Q: The target is peroxisome assembly protein 22 from Kazachstania: MAPNSKQNGKLRLLGYGVAIAATIGTAAWLSWKSYVEENERKKVLESKQFRSRCIIVSKSIADIDDIEWATILHSPTVVVVVAPSVEFPDAASKVDSSDLYKVIHCETIAGVWACVKSLKKDELVVNSTDFTDGIPGDIARYAKHITDVQERDDITAVLAM

The starting minibinder is: EEEEEEIIEIFLRIIEEIEERVKKYGDEFKDIIKYLKRAAKKDSDNVDEVIDIINQIAEKLDEEYFYFRLEEEEEEE

A model of the two together, with the target as the first chain:
């Protein structure tokens, strides 16, 4: 129960939206809502054609030298999450500069999983053997499919799809 | 064109508010916030992804607290 006295009840819906409106102003919030609603209509029409992917580049995947990252990152629905202390392969120099923003360099393992959970892509591609504690038990809530691959040929086949 | 720049500015302000609120989780969200800022600045091509990520993070921040704050206060004995 809220302790504060207020005129008229407020909707219980969209508490997130109320906090944003109080911070940035009602006009800005309404502009954002209008834009969000229009974008959702476009998204429904377009996204049914594309399977989105979050690809975690850990040591074993980074060491594979024949992955065509430029082609992979050209997809509008792919994001690459690079594990801590892993160098993204030299092929990154061939990646279009307009696609490089889709490469997220994480400083911590906790940051890797926060990215995966926030991104909520349809498919998570990961080699769980690169992570001492494995994959978090709750990660399945944040991806429709988890593709856990360990062998070089399987990894390249999955990424070529 | 001017409408696109205004909307990008709104997204950046929202992202900055979320960035402040996730500081209670330490640096866990540092990298995804950097990504959000980069994605928002790439015109409106990424707007649907930016919106989805913002909503996902906001849901973590406000799940129980938001429900409580939205109800009209009742006077109680």
């Amino acid at each position: 129960m809220a302790p504060n006295s207020k005129q008229n009840g407020k909707l219980r819906l969209l508490g997130y939206g109320v906090a944003i409106a109080a911070t940035i102003g009602t006009a800005a919030w309404l502009s954002w809502k209008s834009y969000v609603e229009e974008n959702e209509r476009k998204k429904v029409l377009e996204s049914k054609q594309f399977r989105s992917r979050c690809i975690i580049v850990s040591k074993s995947i980074a060491d594979i030298d024949d992955i065509e990252w430029a082609t992979i990152l050209h997809s509008p629905t792919v994001v690459v999450v690079v594990a801590p202390s892993v160098e993204f392969p030299d092929a990154a120099s061939k990646v279009d500069s307009s696609d490089l923003y889709k490469v997220i360099h994480c400083e911590t393992i906790a940051g890797v999983w926060a990215c995966v959970k926030s991104l909520k892509k349809d498919e998570l591609v990961v080699n769980s053997t690169d992570f001492t504690d494995g994959i978090p038990g709750d990660i399945a809530r944040y991806a429709k499919h988890i593709t856990d691959v360990q062998e070089r040929d399987d990894i390249t086949a999955v990424l070529a799809m | 064109e001017e409408e696109e720049e205004e909307i990008i500015e709104i997204f950046l302000r929202i992202i900055e508010e979320i960035e402040e609120r996730v500081k209670k989780y330490g640096d866990e969200f540092k990298d995804i916030i950097k990504y959000l800022k980069r994605a928002a600045k790439k015109d409106s091509d990424n707007v649907d992804e930016v919106i989805d990520i913002i909503n996902q993070i906001a849901e973590k921040l406000d799940e129980e607290y938001f429900y409580f704050r939205l109800e009209e206060e009742e006077e109680e004995e």

A: Every structure and outcome here is a computed prediction rather than a laboratory measurement.

Q: Do Y35N and E73F together help or harm predicted binding?

A: They harm it greatly. In binder helix 2, Tyr35 rests against target Val79, Tyr101, Ile104 and Leu119, while loop residue Glu73 has no steady partner. The variant cannot be placed confidently, perhaps because small, polar asparagine cannot cover that hydrophobic patch.

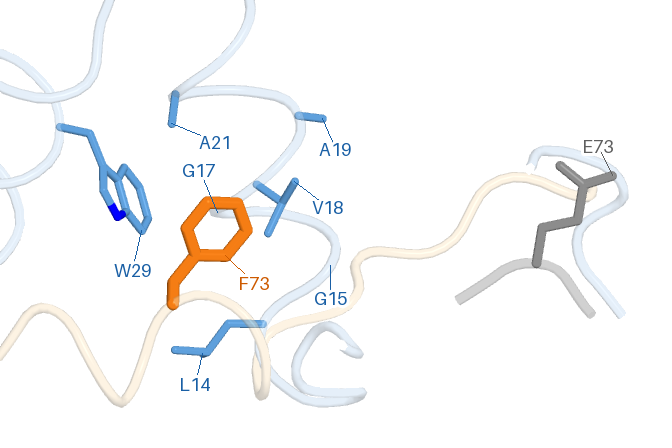
E73F near target Val18 and Trp29, overlaid on the earlier pose, with the old side chain gray, the new orange and target residues blue. Each close-up shows one of several predicted models, with close polar atoms joined by dashes; the text follows the consensus of the predictions, so the two can differ.

Q: Would R21V with E28M be predicted to bind better or worse than the running best?

A: Far worse, with no dependable pose. Binder Arg21 in helix 1 only grazes the target, and Glu28 in helix 2 touches target Ala114. These modest contacts don't explain the drop.

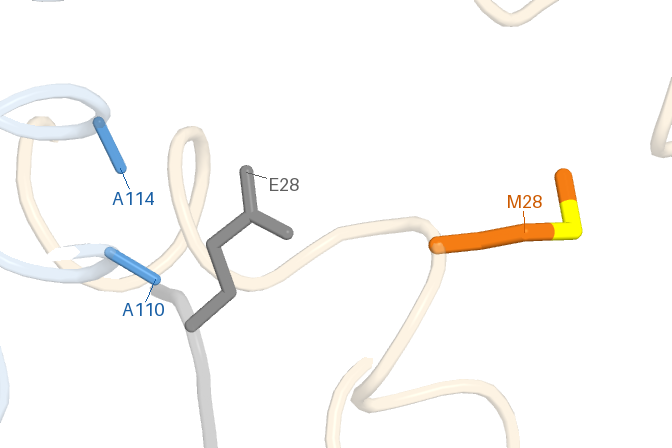
E28M beside target Ala110 and Ala114, overlaid on the earlier pose.

Q: Following L70G and E73H, how does predicted binding compare?

A: It is comparable, so neither is kept. Binder Leu70 in helix 4 gives up a faint contact with target Leu13, and position 73 stays unengaged.

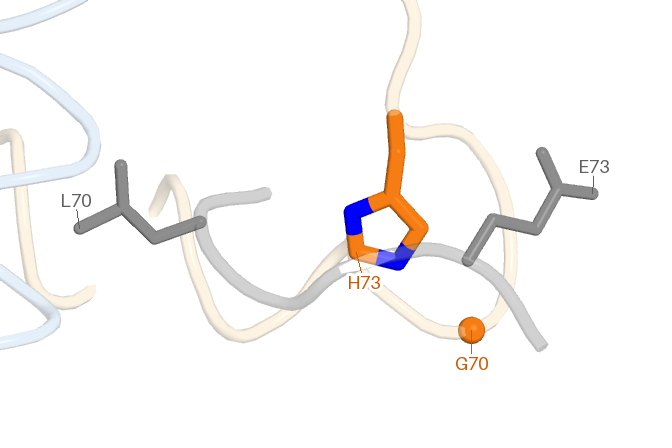
L70G and E73H, with the old binder overlaid on the new pose and no target residue nearby.

Q: True or false: R38W with E73I would favor predicted binding.

A: False; it would disfavor it. Arg38 in binder helix 2 hydrogen-bonds to the backbone of target Tyr101 and Val103. Tryptophan still meets Tyr101 but loses those bonds, a likely cost. The pose shifts, and position 73 remains free.

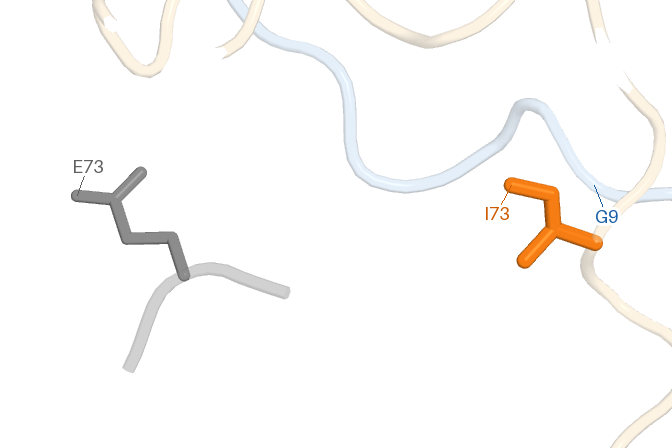
E73I near target Gly9, with the old binder overlaid on the new pose.

Q: Does the E17T, E49K variant gain or lose predicted affinity?

A: It loses heavily and has no reliable pose. Binder Glu17 in helix 1 touches target Thr23, and Glu49 in helix 3 pairs with target Lys121. Reversing that charge plausibly turns attraction into repulsion.

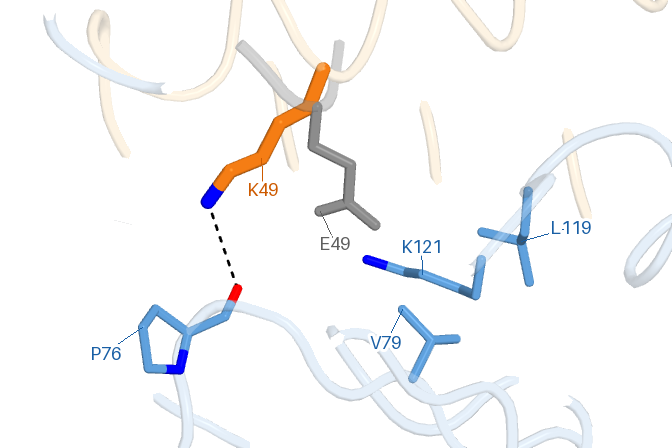
E49K near target Leu119 and Lys121.

Q: Do R13K and K30G help or harm modelled binding?

A: They harm it badly. Binder helix 1 loses Arg13's contact with target Ile24, and helix 2 loses Lys30's salt bridge to target Glu107. The pose moves, also separating binder Asp52 from target Lys43. Glycine may additionally loosen the helix.

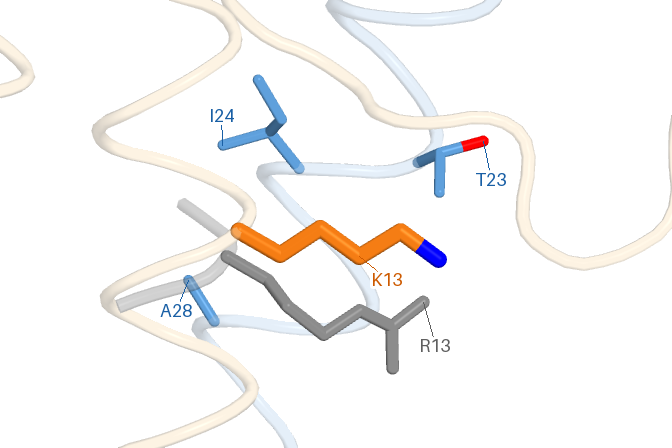
R13K near target Thr23, Ile24 and Ala28.

Q: Is I32M with I54V expected to bind better or worse?

A: Much worse, with its placement uncertain. Ile32 in binder helix 2 nestles against target Cys115, Ser118 and Leu119, whereas Ile54 in helix 3 just brushes target Tyr16. Longer, more flexible methionine may fit poorly, though either edit could be responsible.

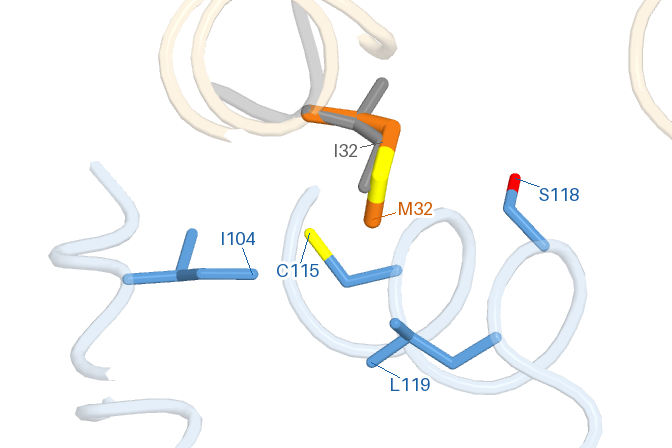
I32M among target Ile104, Cys115, Ser118 and Leu119.

Q: Following A39F and N46Q, how does modelled binding compare?

A: It is far worse, and no convincing pose emerges. Binder Ala39 in helix 2 and Asn46 in helix 3 both touch target Tyr101, the asparagine also hydrogen-bonding to it. Larger side chains may crowd that ring.

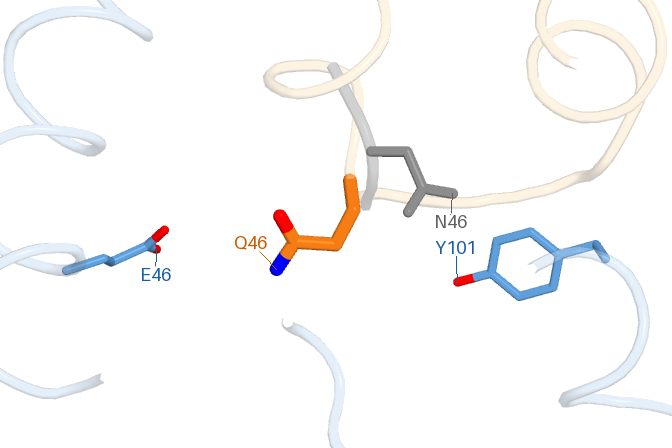
N46Q near target Glu46 and Tyr101.

Q: True or false: I53T with E74D would favor modelled binding.

A: False; it is essentially unaffected. In binder helix 3, the smaller Thr53 keeps target Ser118 but lets go of Leu119. Binder Ile57 now reaches Ser118, possibly compensating. Loop position 74 stays unengaged.

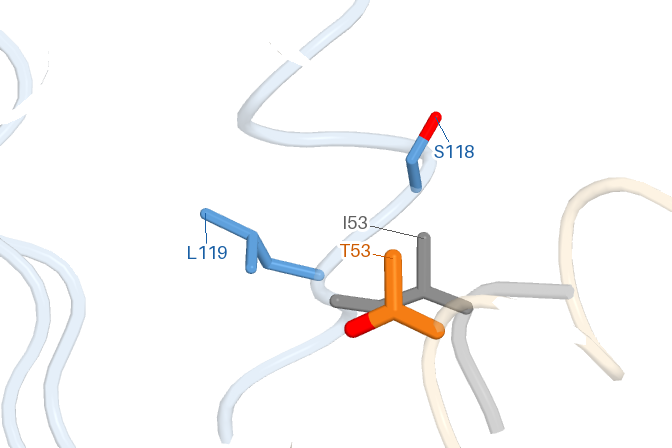
I53T beside target Ser118 and Leu119.

Q: Does the I53K, E71Q variant gain or lose computed affinity?

A: It loses a great deal, leaving no trustworthy pose. Binder Glu71 in helix 4 has no steady partner, so suspicion falls on Lys53. Unlike threonine, it brings a positive charge toward target Leu119 and Lys121.

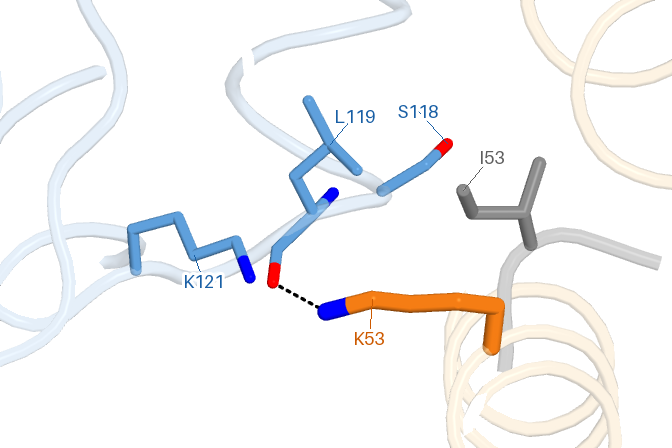
I53K near target Ser118, Leu119 and Lys121.

Q: Do I10L and E71G help or harm predicted binding?

A: Neither, really. In binder helix 1, Leu10 trades target Ala28 for Ile24 and Trp32, still a hydrophobic match, while position 71 stays free. The pose shifts and binder Asp52's salt bridge disappears, at no evident net cost.

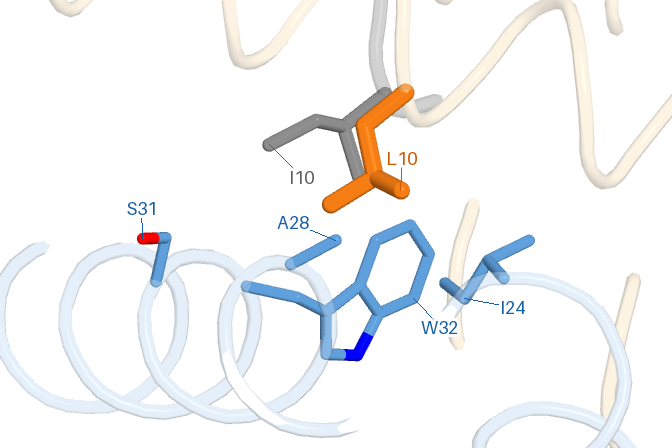
I10L among target Ile24, Ala28 and Trp32.

Q: Would E17S with I32V be predicted to bind better or worse?

A: Worse. In a shifted pose, binder Ser17 loses target Thr23, and Val32 keeps target Cys115 and Ser118 but misses Leu119. Alongside the methionine variant, this suggests isoleucine's shape suits the site, although both variants also alter another position.

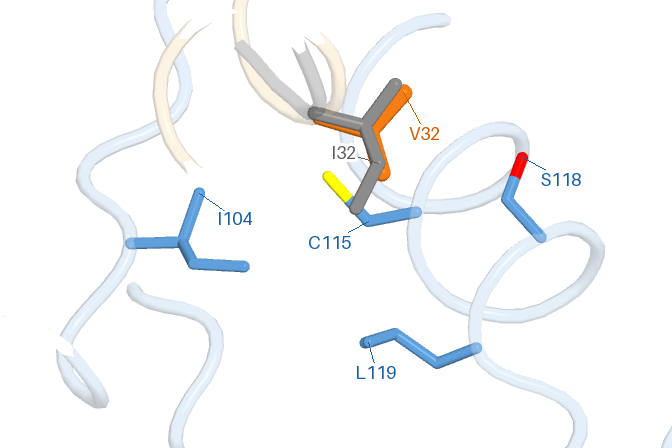
I32V among target Cys115, Ser118 and Leu119.

Q: Following K60N and E77N, how does predicted binding compare?

A: It is better, and this becomes the running best. In binder helix 3, Lys60 has no steady partner, but Asn60 lies against target Tyr142. Removing a positive charge near target Lys117 may help. The pose adjusts, bringing binder Lys42 to target Ser98 and binder Ile57 to target Ser118. The binder's terminal Asn77 stays unengaged, and neither edit is tested alone.

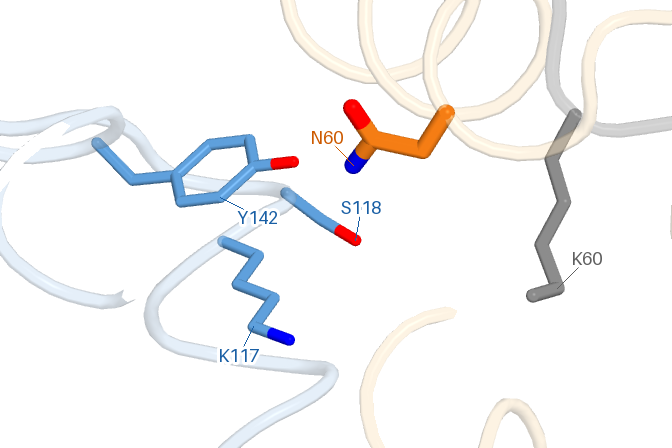
K60N near target Lys117, Ser118 and Tyr142.

Q: True or false: adding F29S and D31N would favor predicted binding.

A: False; it would strongly disfavor it, leaving the pose unresolved. In binder helix 2, Phe29 covers target Ala114, while Asp31 touches target Cys106 and hydrogen-bonds to Glu107's backbone. Asparagine would remove a like-charge pairing with Glu107, but losing the ring or weakening that bond may matter more.

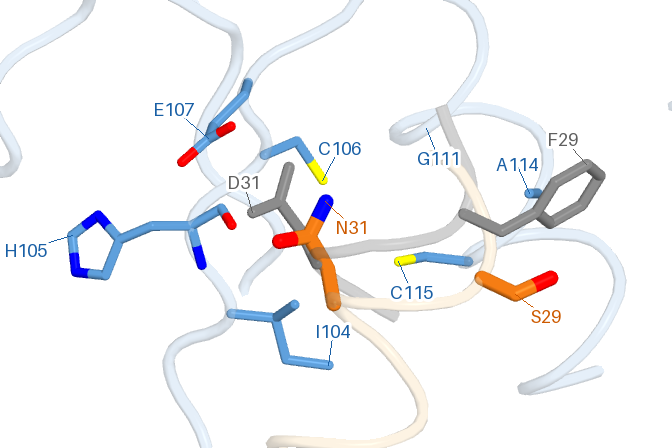
F29S and D31N near target Cys106, Glu107 and Ala114.

Q: Does the F66I, E75N variant gain or lose predicted affinity?

A: Neither; it is about unchanged. As the pose shifts, position 66 in binder helix 4 swaps a glancing contact with target Tyr16 for one with Leu14. Loop position 75 stays free.

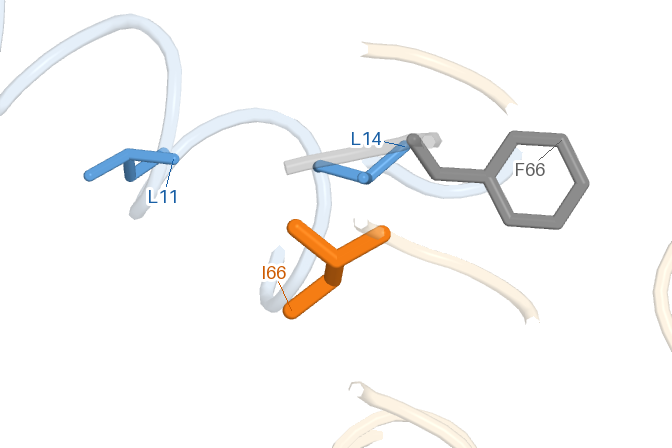
F66I near target Leu11 and Leu14, with the old binder overlaid on the new pose.

Q: Do I51M and L61V help or harm computed binding?

A: Neither. In binder helix 3, position 51 moves from target Val36 to Trp32, another hydrophobic partner, and position 61 remains unengaged. In the altered pose, binder Lys34 pairs with target Glu107 while binder Tyr35 leaves target Leu119, perhaps an even trade.

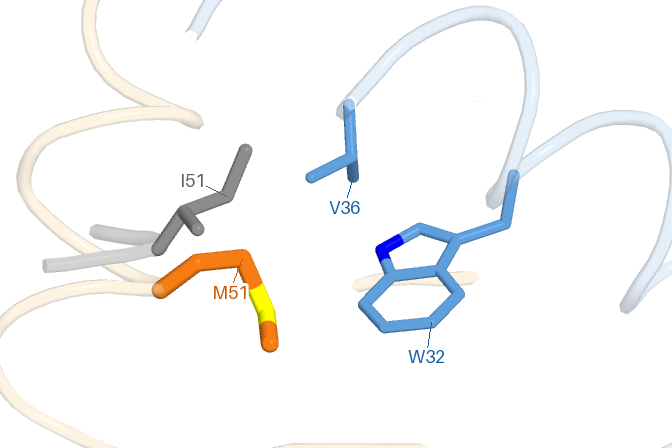
I51M beside target Trp32 and Val36.

Q: Is R13Y with E75Y expected to bind better or worse?

A: About the same. Binder Arg13 has no steady partner in the running best, while Tyr13 reaches target Thr23 and Ile24 in a shifted pose. Binder Tyr75 stays free. Added contact here brings no evident benefit.

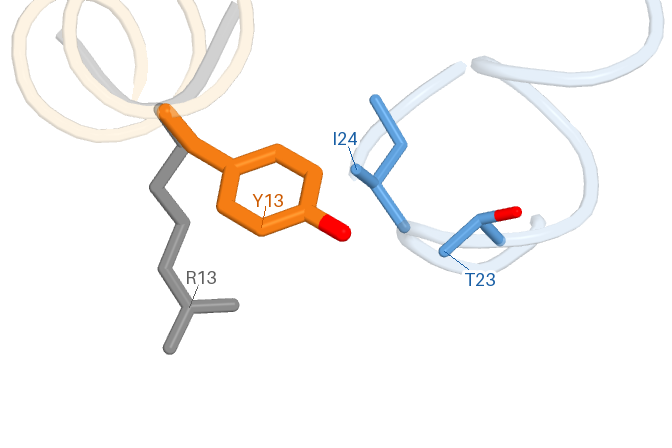
R13Y beside target Thr23 and Ile24.

Q: Following I18A and Q56N, how does predicted binding compare?

A: It is better, and both are kept. Binder helix 1 gives up Ile18's light touch on target Tyr16. In helix 3, Asn56 retains glutamine's contacts with target Ser118 and Lys120 and adds a hydrogen bond to Ser118's backbone, which the shorter amide may reach more neatly. As the pose shifts, binder Asn60 bonds to target Lys120, though binder Asn46 loses its bond to target Tyr101. The credit cannot be divided between the edits.

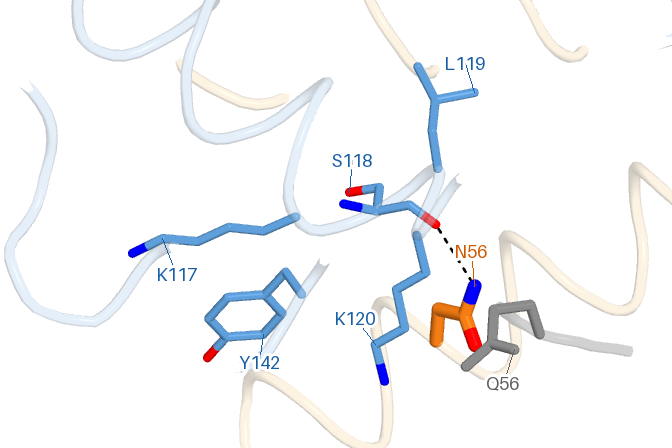
Q56N near target Ser118, Lys120 and Tyr142.

Q: Which design is best overall?

A: The one carrying I18A, Q56N, K60N and E77N. It has a confidently modelled interface and is predicted to bind far better than the start: EEEEEEIIEIFLRIIEEAEERVKKYGDEFKDIIKYLKRAAKKDSDNVDEVIDIINNIAENLDEEYFYFRLEEEEEEN

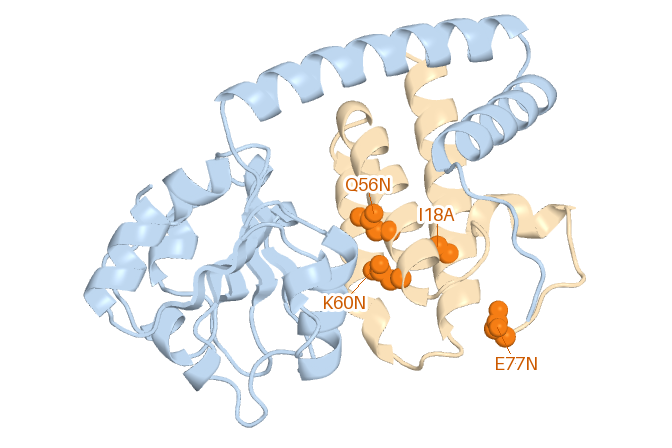
The final complex, with the target pale blue, the binder pale orange and the changed side chains as orange spheres.

Q: What does this target want from a binder?

A: The predictions favor an anchor in binder helix 2: aromatic Tyr35 against target Val79, Tyr101 and Ile104, branched Ile32 against target Cys115 and Leu119, Phe29 over target Ala114, and small Ala39 beside target Tyr101. Binder Asp31 and Arg38 add hydrogen bonds to the target's backbone, and binder Lys30 pairs with target Glu107.

In binder helix 3, they favor short amides at 56 and 60, bonding around target Lys117, Ser118 and Lys120. Acidic binder residues 49, 52 and 59 meet target Lys121, Lys43 and Lys120, respectively. Hydrophobic helix 1 residues cover target Ile24 and Trp32.

Since edits come in pairs, individual preferences are inferred. The predictions argue against reshaping the helix 2 anchor, crowding target Tyr101, or putting lysine at binder positions 49 or 53. The binder's tail makes no steady contact and appears to offer little gain.